Engineer: The target is hydrogenase maturation factor HypA from Albidiferax ferrireducens: MHEMSLAEGVLQLIEDAARKDHFAKVTTVWLEIGQLSGVEPEAMVFCFDAVTRDSVAQGARLEIMTLPGTAWCMACAETVPMAEVFGQCPQCGGYQLQVTGGTEMRVKELEVE

The starting minibinder is: QDEADELIDEFIDEFFRERVRGPDGRPRYRLDVDRDGILFIRFLRRNKRGLSSEELRELMREFEREYRARRAARQ

In silico complex, binder last:
Amino acid sequence: MHEMSLAEGVLQLIEDAARKDHFAKVTTVWLEIGQLSGVEPEAMVFCFDAVTRDSVAQGARLEIMTLPGTAWCMACAETVPMAEVFGQCPQCGGYQLQVTGGTEMRVKELEVE
Amino acid sequence: QDEADELIDEFIDEFFRERVRGPDGRPRYRLDVDRDGILFIRFLRRNKRGLSSEELRELMREFEREYRARRAARQ
Repeated sequence: MHEMSLAEGVLQLIEDAARKDHFAKVTTVWLEIGQLSGVEPEAMVFCFDAVTRDSVAQGARLEIMTLPGTAWCMACAETVPMAEVFGQCPQCGGYQLQVTGGTEMRVKELEVE
Repeated sequence: QDEADELIDEFIDEFFRERVRGPDGRPRYRLDVDRDGILFIRFLRRNKRGLSSEELRELMREFEREYRARRAARQ
């Protein structure tokens, strides 16, 4: 599962930080997830909870900011909103879209004790 | 093994991490690591036993070069 691999990577980042700075508990993790990232927030919460069991991040609050999708419409020669992968240009109805934003999945910040 | 972990920790600390304080005084770590970085770190940790220190450093240099180039193109 895509979200499982990402959650595992996030835990690895957390554990690396814990080794370096010797904190024992993470209280909050902040993520950005774009509309066009292919990452589902609810699945990410589930996977994160599963992979962090018995770790320094067990029970940590996962705060998710969703980011809007955008694309360049080749027919219209301008940037338009794009809410889903394989969507249509809202102006011309065409499919010649190049994604320009909203694909992000990013770990922003940890809060620790 | 200890050397590999240390190299990866130093890479993360130098490249991604900034230590800050939250509004309640609790320590916070600003990471700002995107998907490629998350998965790269996962890859390094899962494969560290099969990689020499030289190979790890080479992978990190290539990742850093590509990562900076990609972010520059987005700006």

Analyst: All structures and binding outcomes here are computed predictions, not measurements.

Engineer: Binder Asp13 touches target Lys20, Arg26 pairs with target Glu111, and Leu31 rests on target Val107 and Leu110. How do D13N, R26N and L31N affect the favourability of binding?

Analyst: It is predicted to go down, so the starting design remains the baseline. Asn13 keeps its contact, Asn26 loses the salt bridge, and Asn31 trades target Val107 for Leu13. The lost charge or a polar amide among hydrophobic residues could be responsible.

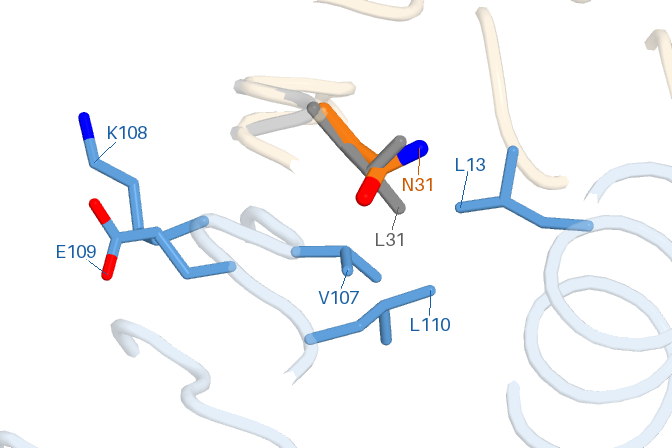
L31N with target Leu13 and Val107 to Leu110, showing the old side chain in gray, the new in orange and target residues in blue. In every panel, a dashed line is a polar contact in that particular model; only those that persist from model to model count as bonds in the text.

Engineer: In binder helix 3, Arg74 sits near the like-charged target Arg106. Is R74Y worth pursuing?

Analyst: Not for binding, which is predicted to be about unchanged. Tyr74 makes no lasting target contact, so the repulsion it removes is probably minor.

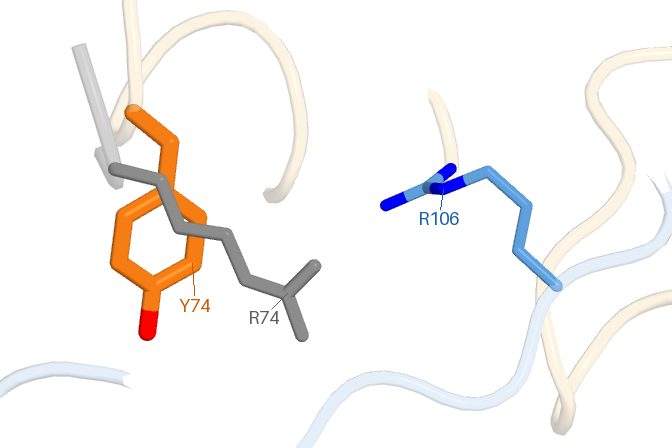
R74Y with target Arg106.

Engineer: Characterise the effect of I41K in binder helix 2, where the isoleucine leans on target Leu13.

Analyst: Neutral: predicted binding is essentially unaltered. Lys41 keeps that contact and pairs with target Asp16, but binder Arg46 loses its salt bridge to target Glu8. Gain and loss may cancel.

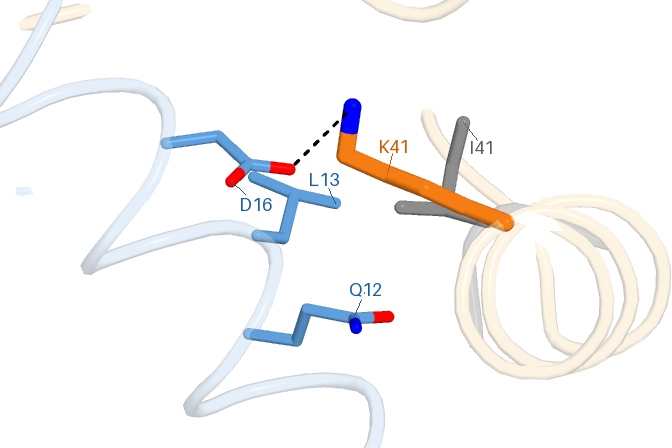
I41K with target Gln12, Leu13 and Asp16.

Engineer: Binder Arg26 pairs with target Glu111, Arg35 touches target Leu6 and nearby backbone, and Leu39 covers target Ser5 and Leu6. How do R26H, R35Y and L39R affect binding?

Analyst: It is predicted to be largely unaffected. His26 stays in contact without a salt bridge, Tyr35 meets target His2 and Leu6, and Arg39 has no stable partner. The lost interactions may be dispensable, or offset by the new packing.

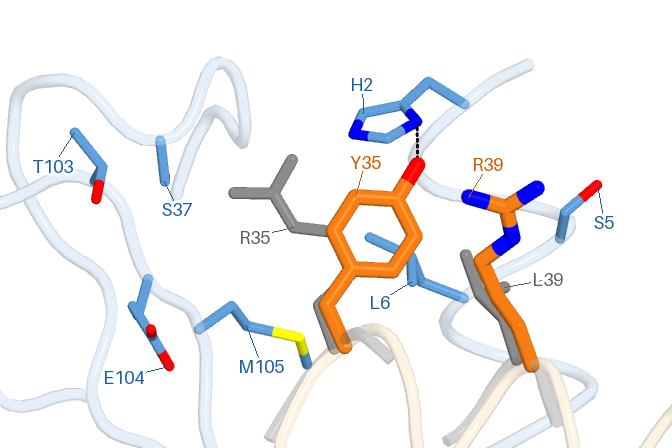
R35Y and L39R with target His2, Ser5, Leu6 and Met105.

Engineer: Binder Arg28 pairs with target Glu109 and Glu111. Tyr29 hydrogen-bonds to target Asp21 and nestles against its Phe23 and Val112, while Arg35 touches target Leu6. Is the R28M, Y29E, R35I variant worth pursuing?

Analyst: No, it is predicted to bind far worse, with no reliable placement on the target. Swapping an aromatic ring for an acid beside target Asp21 plausibly hurts, as could losing the salt bridges, but these effects cannot be separated.

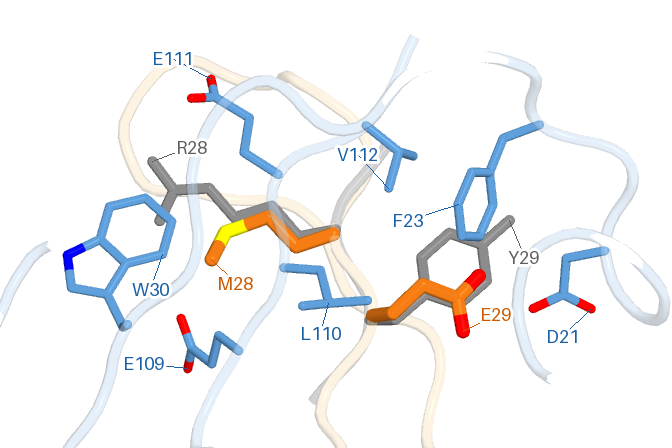
Y29E and R28M with target Asp21, Phe23, Trp30 and Glu109 to Val112.

Engineer: Characterise R35F alone. Besides touching target Leu6, the arginine hydrogen-bonds to the target backbone at Ser37 and Thr103.

Analyst: Neutral: modelled binding holds steady. Phe35 loses those bonds but keeps the Leu6 contact and a main-chain bond to target Met105, suggesting that the arginine side chain is unnecessary.

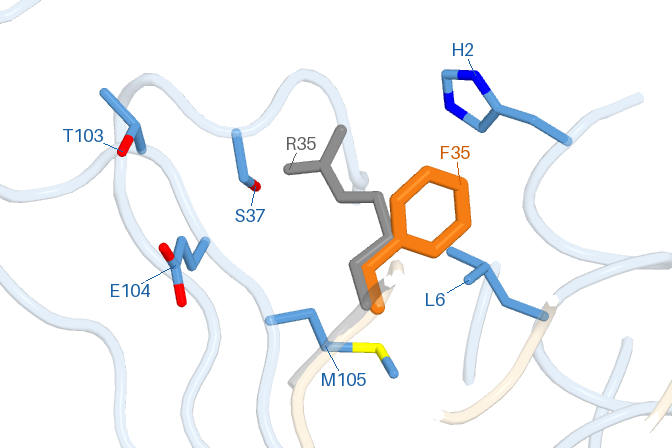
R35F with target Leu6, Ser37, Thr103 and Met105.

Engineer: Phe16 lies in a binder loop without a persistent target contact. How does F16I affect the favourability of binding?

Analyst: It goes up in the prediction, and F16I joins the baseline. Ile16 makes no lasting contact either. Elsewhere, binder Arg26 gains a salt bridge to target Glu113 and Ile41 reaches target Gln12, while some other packing is lost. The benefit may be indirect, through how the binder settles.

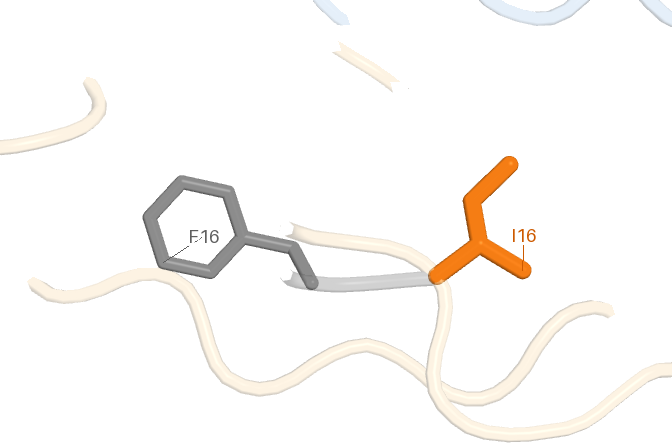
F16I, with no target residue near enough to draw.

Engineer: Binder Arg28 pairs with target Glu109 and Glu111, and Arg42 with target Glu8. Ile38 sits among target Leu6, Gly9, Val10, Met105 and Val107. Is R28N with I38L and R42K worth pursuing?

Analyst: No, predicted binding is worse. Asn28 hydrogen-bonds to target Glu109 but forms no salt bridges, Leu38 shifts from target Leu6 to Leu13, and Lys42 keeps its pairing. Lost charge at 28 or altered shape at 38 could explain it.

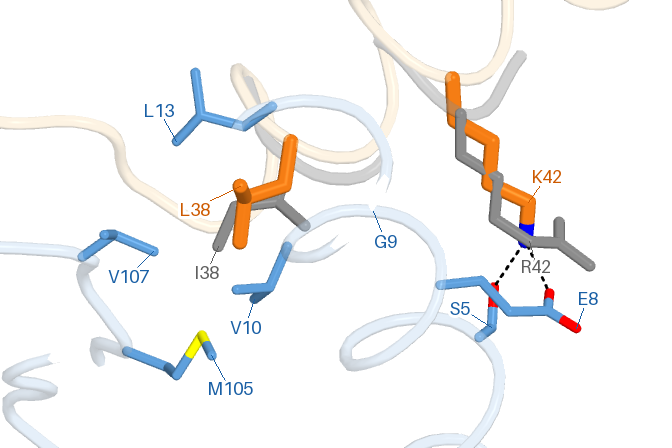
I38L and R42K with target Glu8, Gly9, Val10, Leu13, Met105 and Val107.

Engineer: Characterise D9S, R26K and I38S together. Binder Asp9 pairs with target Arg19, Arg26 with target Glu111 and Glu113, and Ile38 fills the patch around target Val10.

Analyst: Strongly unfavourable: predicted binding suffers greatly, and no dependable bound arrangement emerges. A small polar serine may leave that hydrophobic patch unfilled, though the other mutations could contribute.

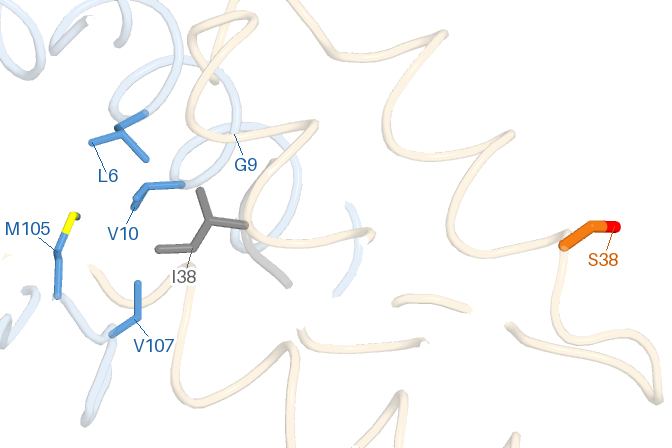
I38S overlaid on the baseline pose, with target Leu6, Gly9, Val10, Met105 and Val107.

Engineer: How is binding affected by R26Y alone, replacing the strand 2 arginine that pairs with target Glu111 and Glu113?

Analyst: Its predicted favourability goes down. Tyr26 touches target Glu111 without salt bridges. Lost attraction may contribute, but histidine is tolerated here in an earlier combination, so tyrosine's bulk may also matter.

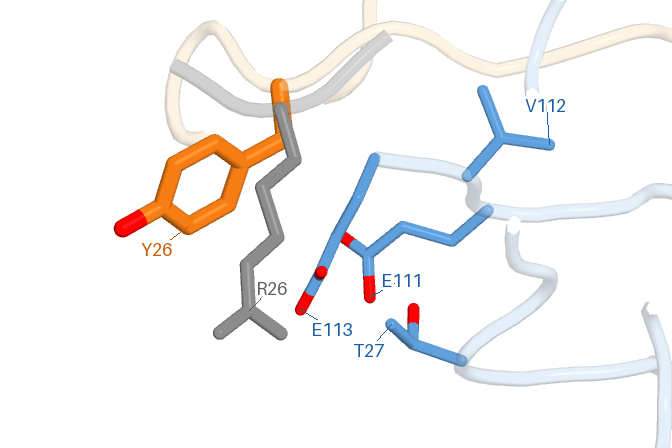
R26Y with target Thr27 and Glu111 to Glu113.

Engineer: Binder Arg28 and Arg30 pair with target Glu109, and Leu31 now touches target Leu13, Val107 and Leu110. Is the R28Q, R30Y, L31H variant worth pursuing?

Analyst: No, it is expected to bind far worse, and its position is too uncertain to assign contacts. The strand probably suffers from giving up positive charge and hydrophobic packing together.

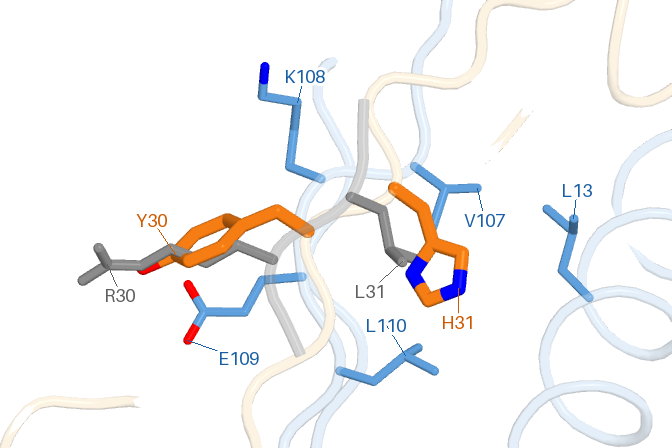
L31H and R30Y with target Leu13 and Val107 to Leu110.

Engineer: Characterise P27A, R35V and R42S. Binder Pro27 lies against target Val112, Arg35 against target Leu6, and Arg42 pairs with target Glu8.

Analyst: Unfavourable: computed binding suffers. Ala27 retains only a backbone bond to target Val112, Val35 touches target Met1, Leu6 and Met105, and Ser42 just grazes target Gly9. Losing the long side chain at 42 is a plausible cause, though it is not isolated.

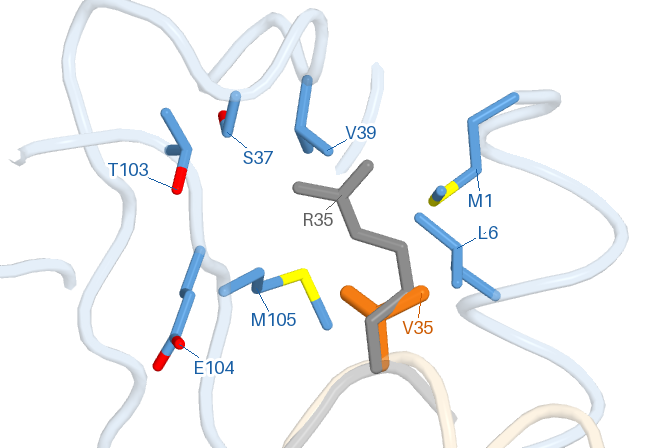
R35V with target Met1, Leu6, Ser37 and Met105.

Engineer: Binder Val33 touches target Leu13 and shares a backbone bond with target Val107. Glu64 and Tyr67, in binder helix 3, have no regular target partners. How do V33I, E64L and Y67V affect binding?

Analyst: Predicted favourability goes up, and all three enter the baseline. Ile33 adds packing against target Val107, and binder Ile12 gains contact with target Leu13. Leu64 and Val67 stay off the interface. Fuller hydrophobic packing may help, as may changes within the binder.

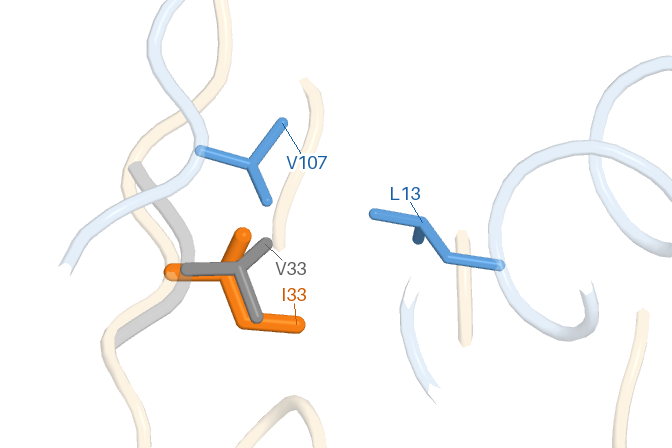
V33I with target Leu13 and Val107.

Engineer: Arg19, on binder strand 1, forms a salt bridge with target Asp21. Is R19D worth pursuing?

Analyst: No, it is predicted to bind far worse. Asp19 has no stable target contact, and the bridges from binder Arg26 to target Glu113 and binder Arg30 to target Glu109 also vanish. Reversing the charge near an acidic surface probably replaces attraction with repulsion and unsettles the neighbouring strand.

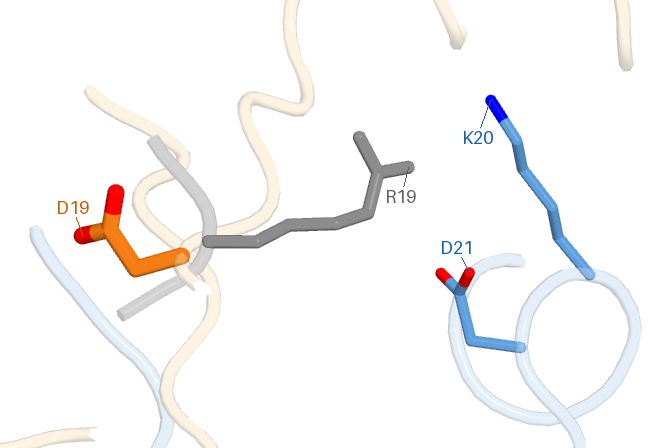
R19D with target Lys20 and Asp21.

Engineer: Characterise R17S, G22D and G25P, at binder strand positions that have no consistent target contact in the baseline.

Analyst: Unfavourable: modelled binding suffers. The new residues do not engage the target either, and binder Leu31 actually gains packing, so contacts do not explain it. Replacing the glycines might strain the turn between the strands.

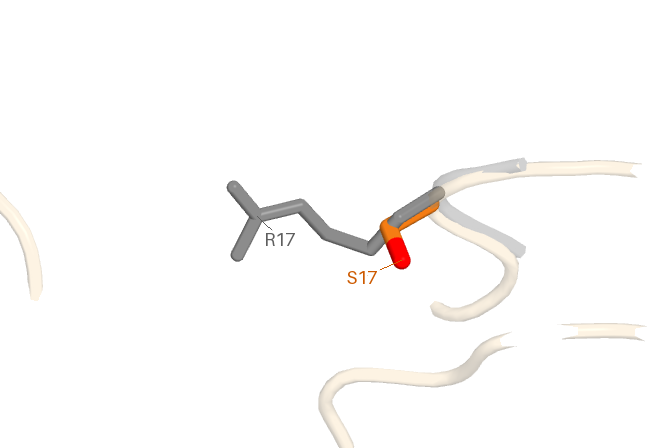
R17S, with no target residue near enough to draw.

Engineer: Binder Arg26 pairs with target Glu111 and Glu113, Pro27 touches target Val112, and Arg35 touches target Leu6. How do R26Q, P27K and R35H affect binding?

Analyst: It is essentially unaffected in the prediction. Gln26 loses the salt bridges, Lys27 keeps proline's contacts, and His35 meets target Glu104. Backbone bonds to target Val112 and Met105 persist, which may explain the tolerance.

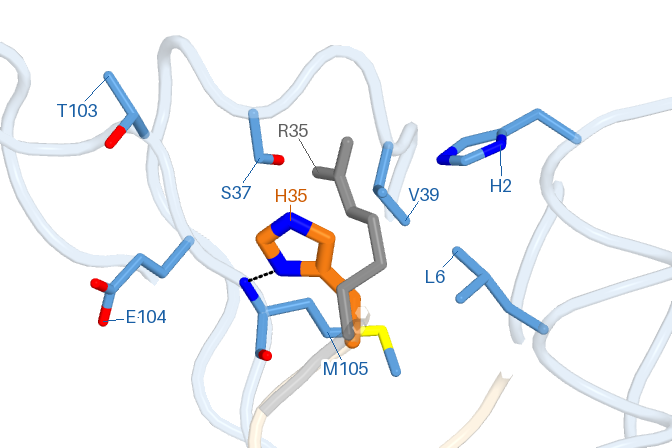
R35H with target Leu6, Ser37, Glu104 and Met105.

Engineer: Is P27N worth pursuing, given that the proline both touches target Val112 and bonds to its backbone?

Analyst: Not for binding, which is computed to be about the same. Asn27 loses the packing but keeps the hydrogen bond, so this position seems to work mainly through its backbone.

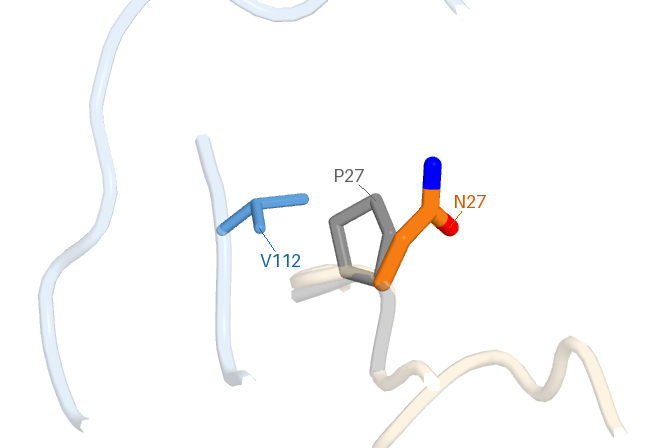
P27N with target Val112.

Engineer: Characterise D2S, R35A and R42W. Binder Asp2 has no settled target partner, Arg35 touches target Leu6 and Ser37, and Arg42 pairs with target Glu8.

Analyst: Neutral: predicted binding barely moves. Ser2 stays off the interface, and Ala35 keeps only the backbone bond to target Met105. Trp42 lies against target Glu8 and Gly9, so its bulk may substitute for the salt bridge in a way serine cannot.

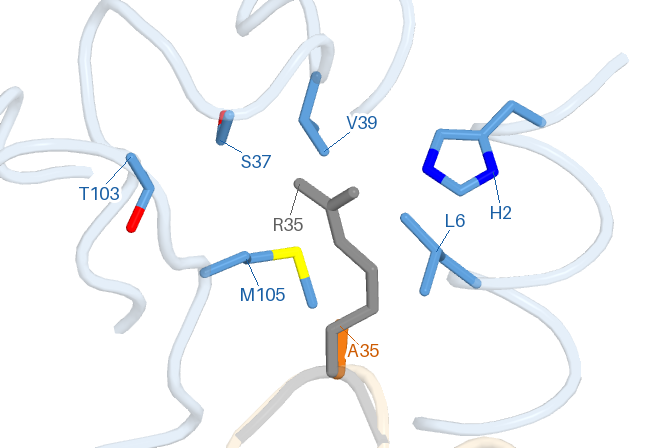
R35A with target Leu6, Ser37, Thr103 and Met105.

Engineer: Binder Pro27 touches target Val112, Ile33 touches target Leu13 and Val107, and Arg35 touches target Leu6. How do P27A, I33V and R35Q affect binding?

Analyst: It is predicted to stay about level, so the baseline stands. Ala27 keeps its backbone bond, Val33 holds target Val107 but loses Leu13, and Gln35 bonds to the target backbone at Thr103 and Met105. This cautions against crediting Ile33 alone for the earlier gain.

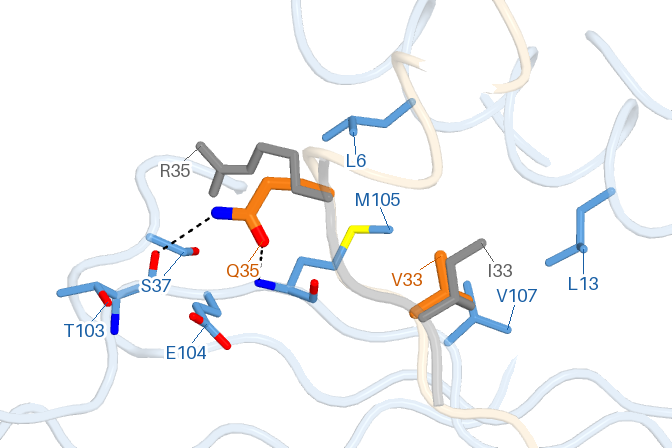
R35Q and I33V with target Leu13, Thr103, Glu104, Met105 and Val107.

Engineer: Which design is best overall?

Analyst: The one carrying F16I, V33I, E64L and Y67V. It has a confidently modelled interface and is predicted to bind far better than the start: QDEADELIDEFIDEFIRERVRGPDGRPRYRLDIDRDGILFIRFLRRNKRGLSSEELRELMREFLREVRARRAARQ

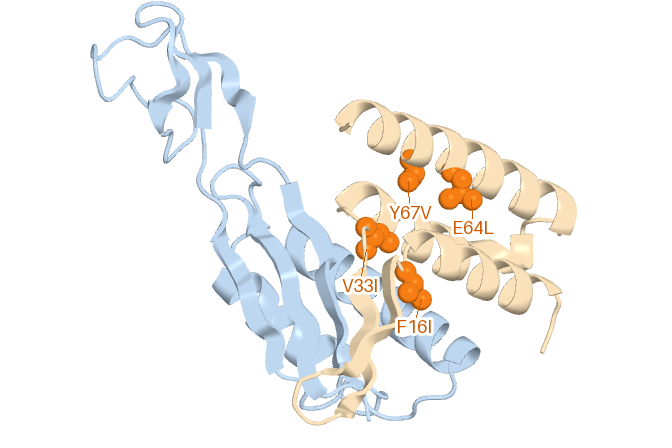
The final complex, with the target pale blue, the binder pale orange and side chains that differ from the start as orange spheres.

Engineer: What does this target want from a binder?

Analyst: The predictions favour backbone pairing along the target strand from Met105 to Val112, supported by hydrophobic side chains. Binder Tyr29 lies against target Phe23 and Val112, while binder Leu31, Ile38 and an isoleucine or valine at 33 cover the surface around target Val10, Leu13 and Val107.

They also favour positive charge facing the target's acids, most clearly binder Arg19 opposite target Asp21, with binder Arg26, Arg28 and Arg30 along target Glu109, Glu111 and Glu113. Binder position 42 appears to suit a large side chain, while 27 and 35 accept many kinds. Away from the interface, Ile16 is favoured, and Leu64 and Val67 belong to a favoured combination.

The predictions argue against aspartate at binder position 19 and tyrosine at 26. Polar replacements at 29, 31 or 38, loss of charge at 28 and replacement of the glycines at 22 and 25 also look risky, although that evidence comes only from combined mutations.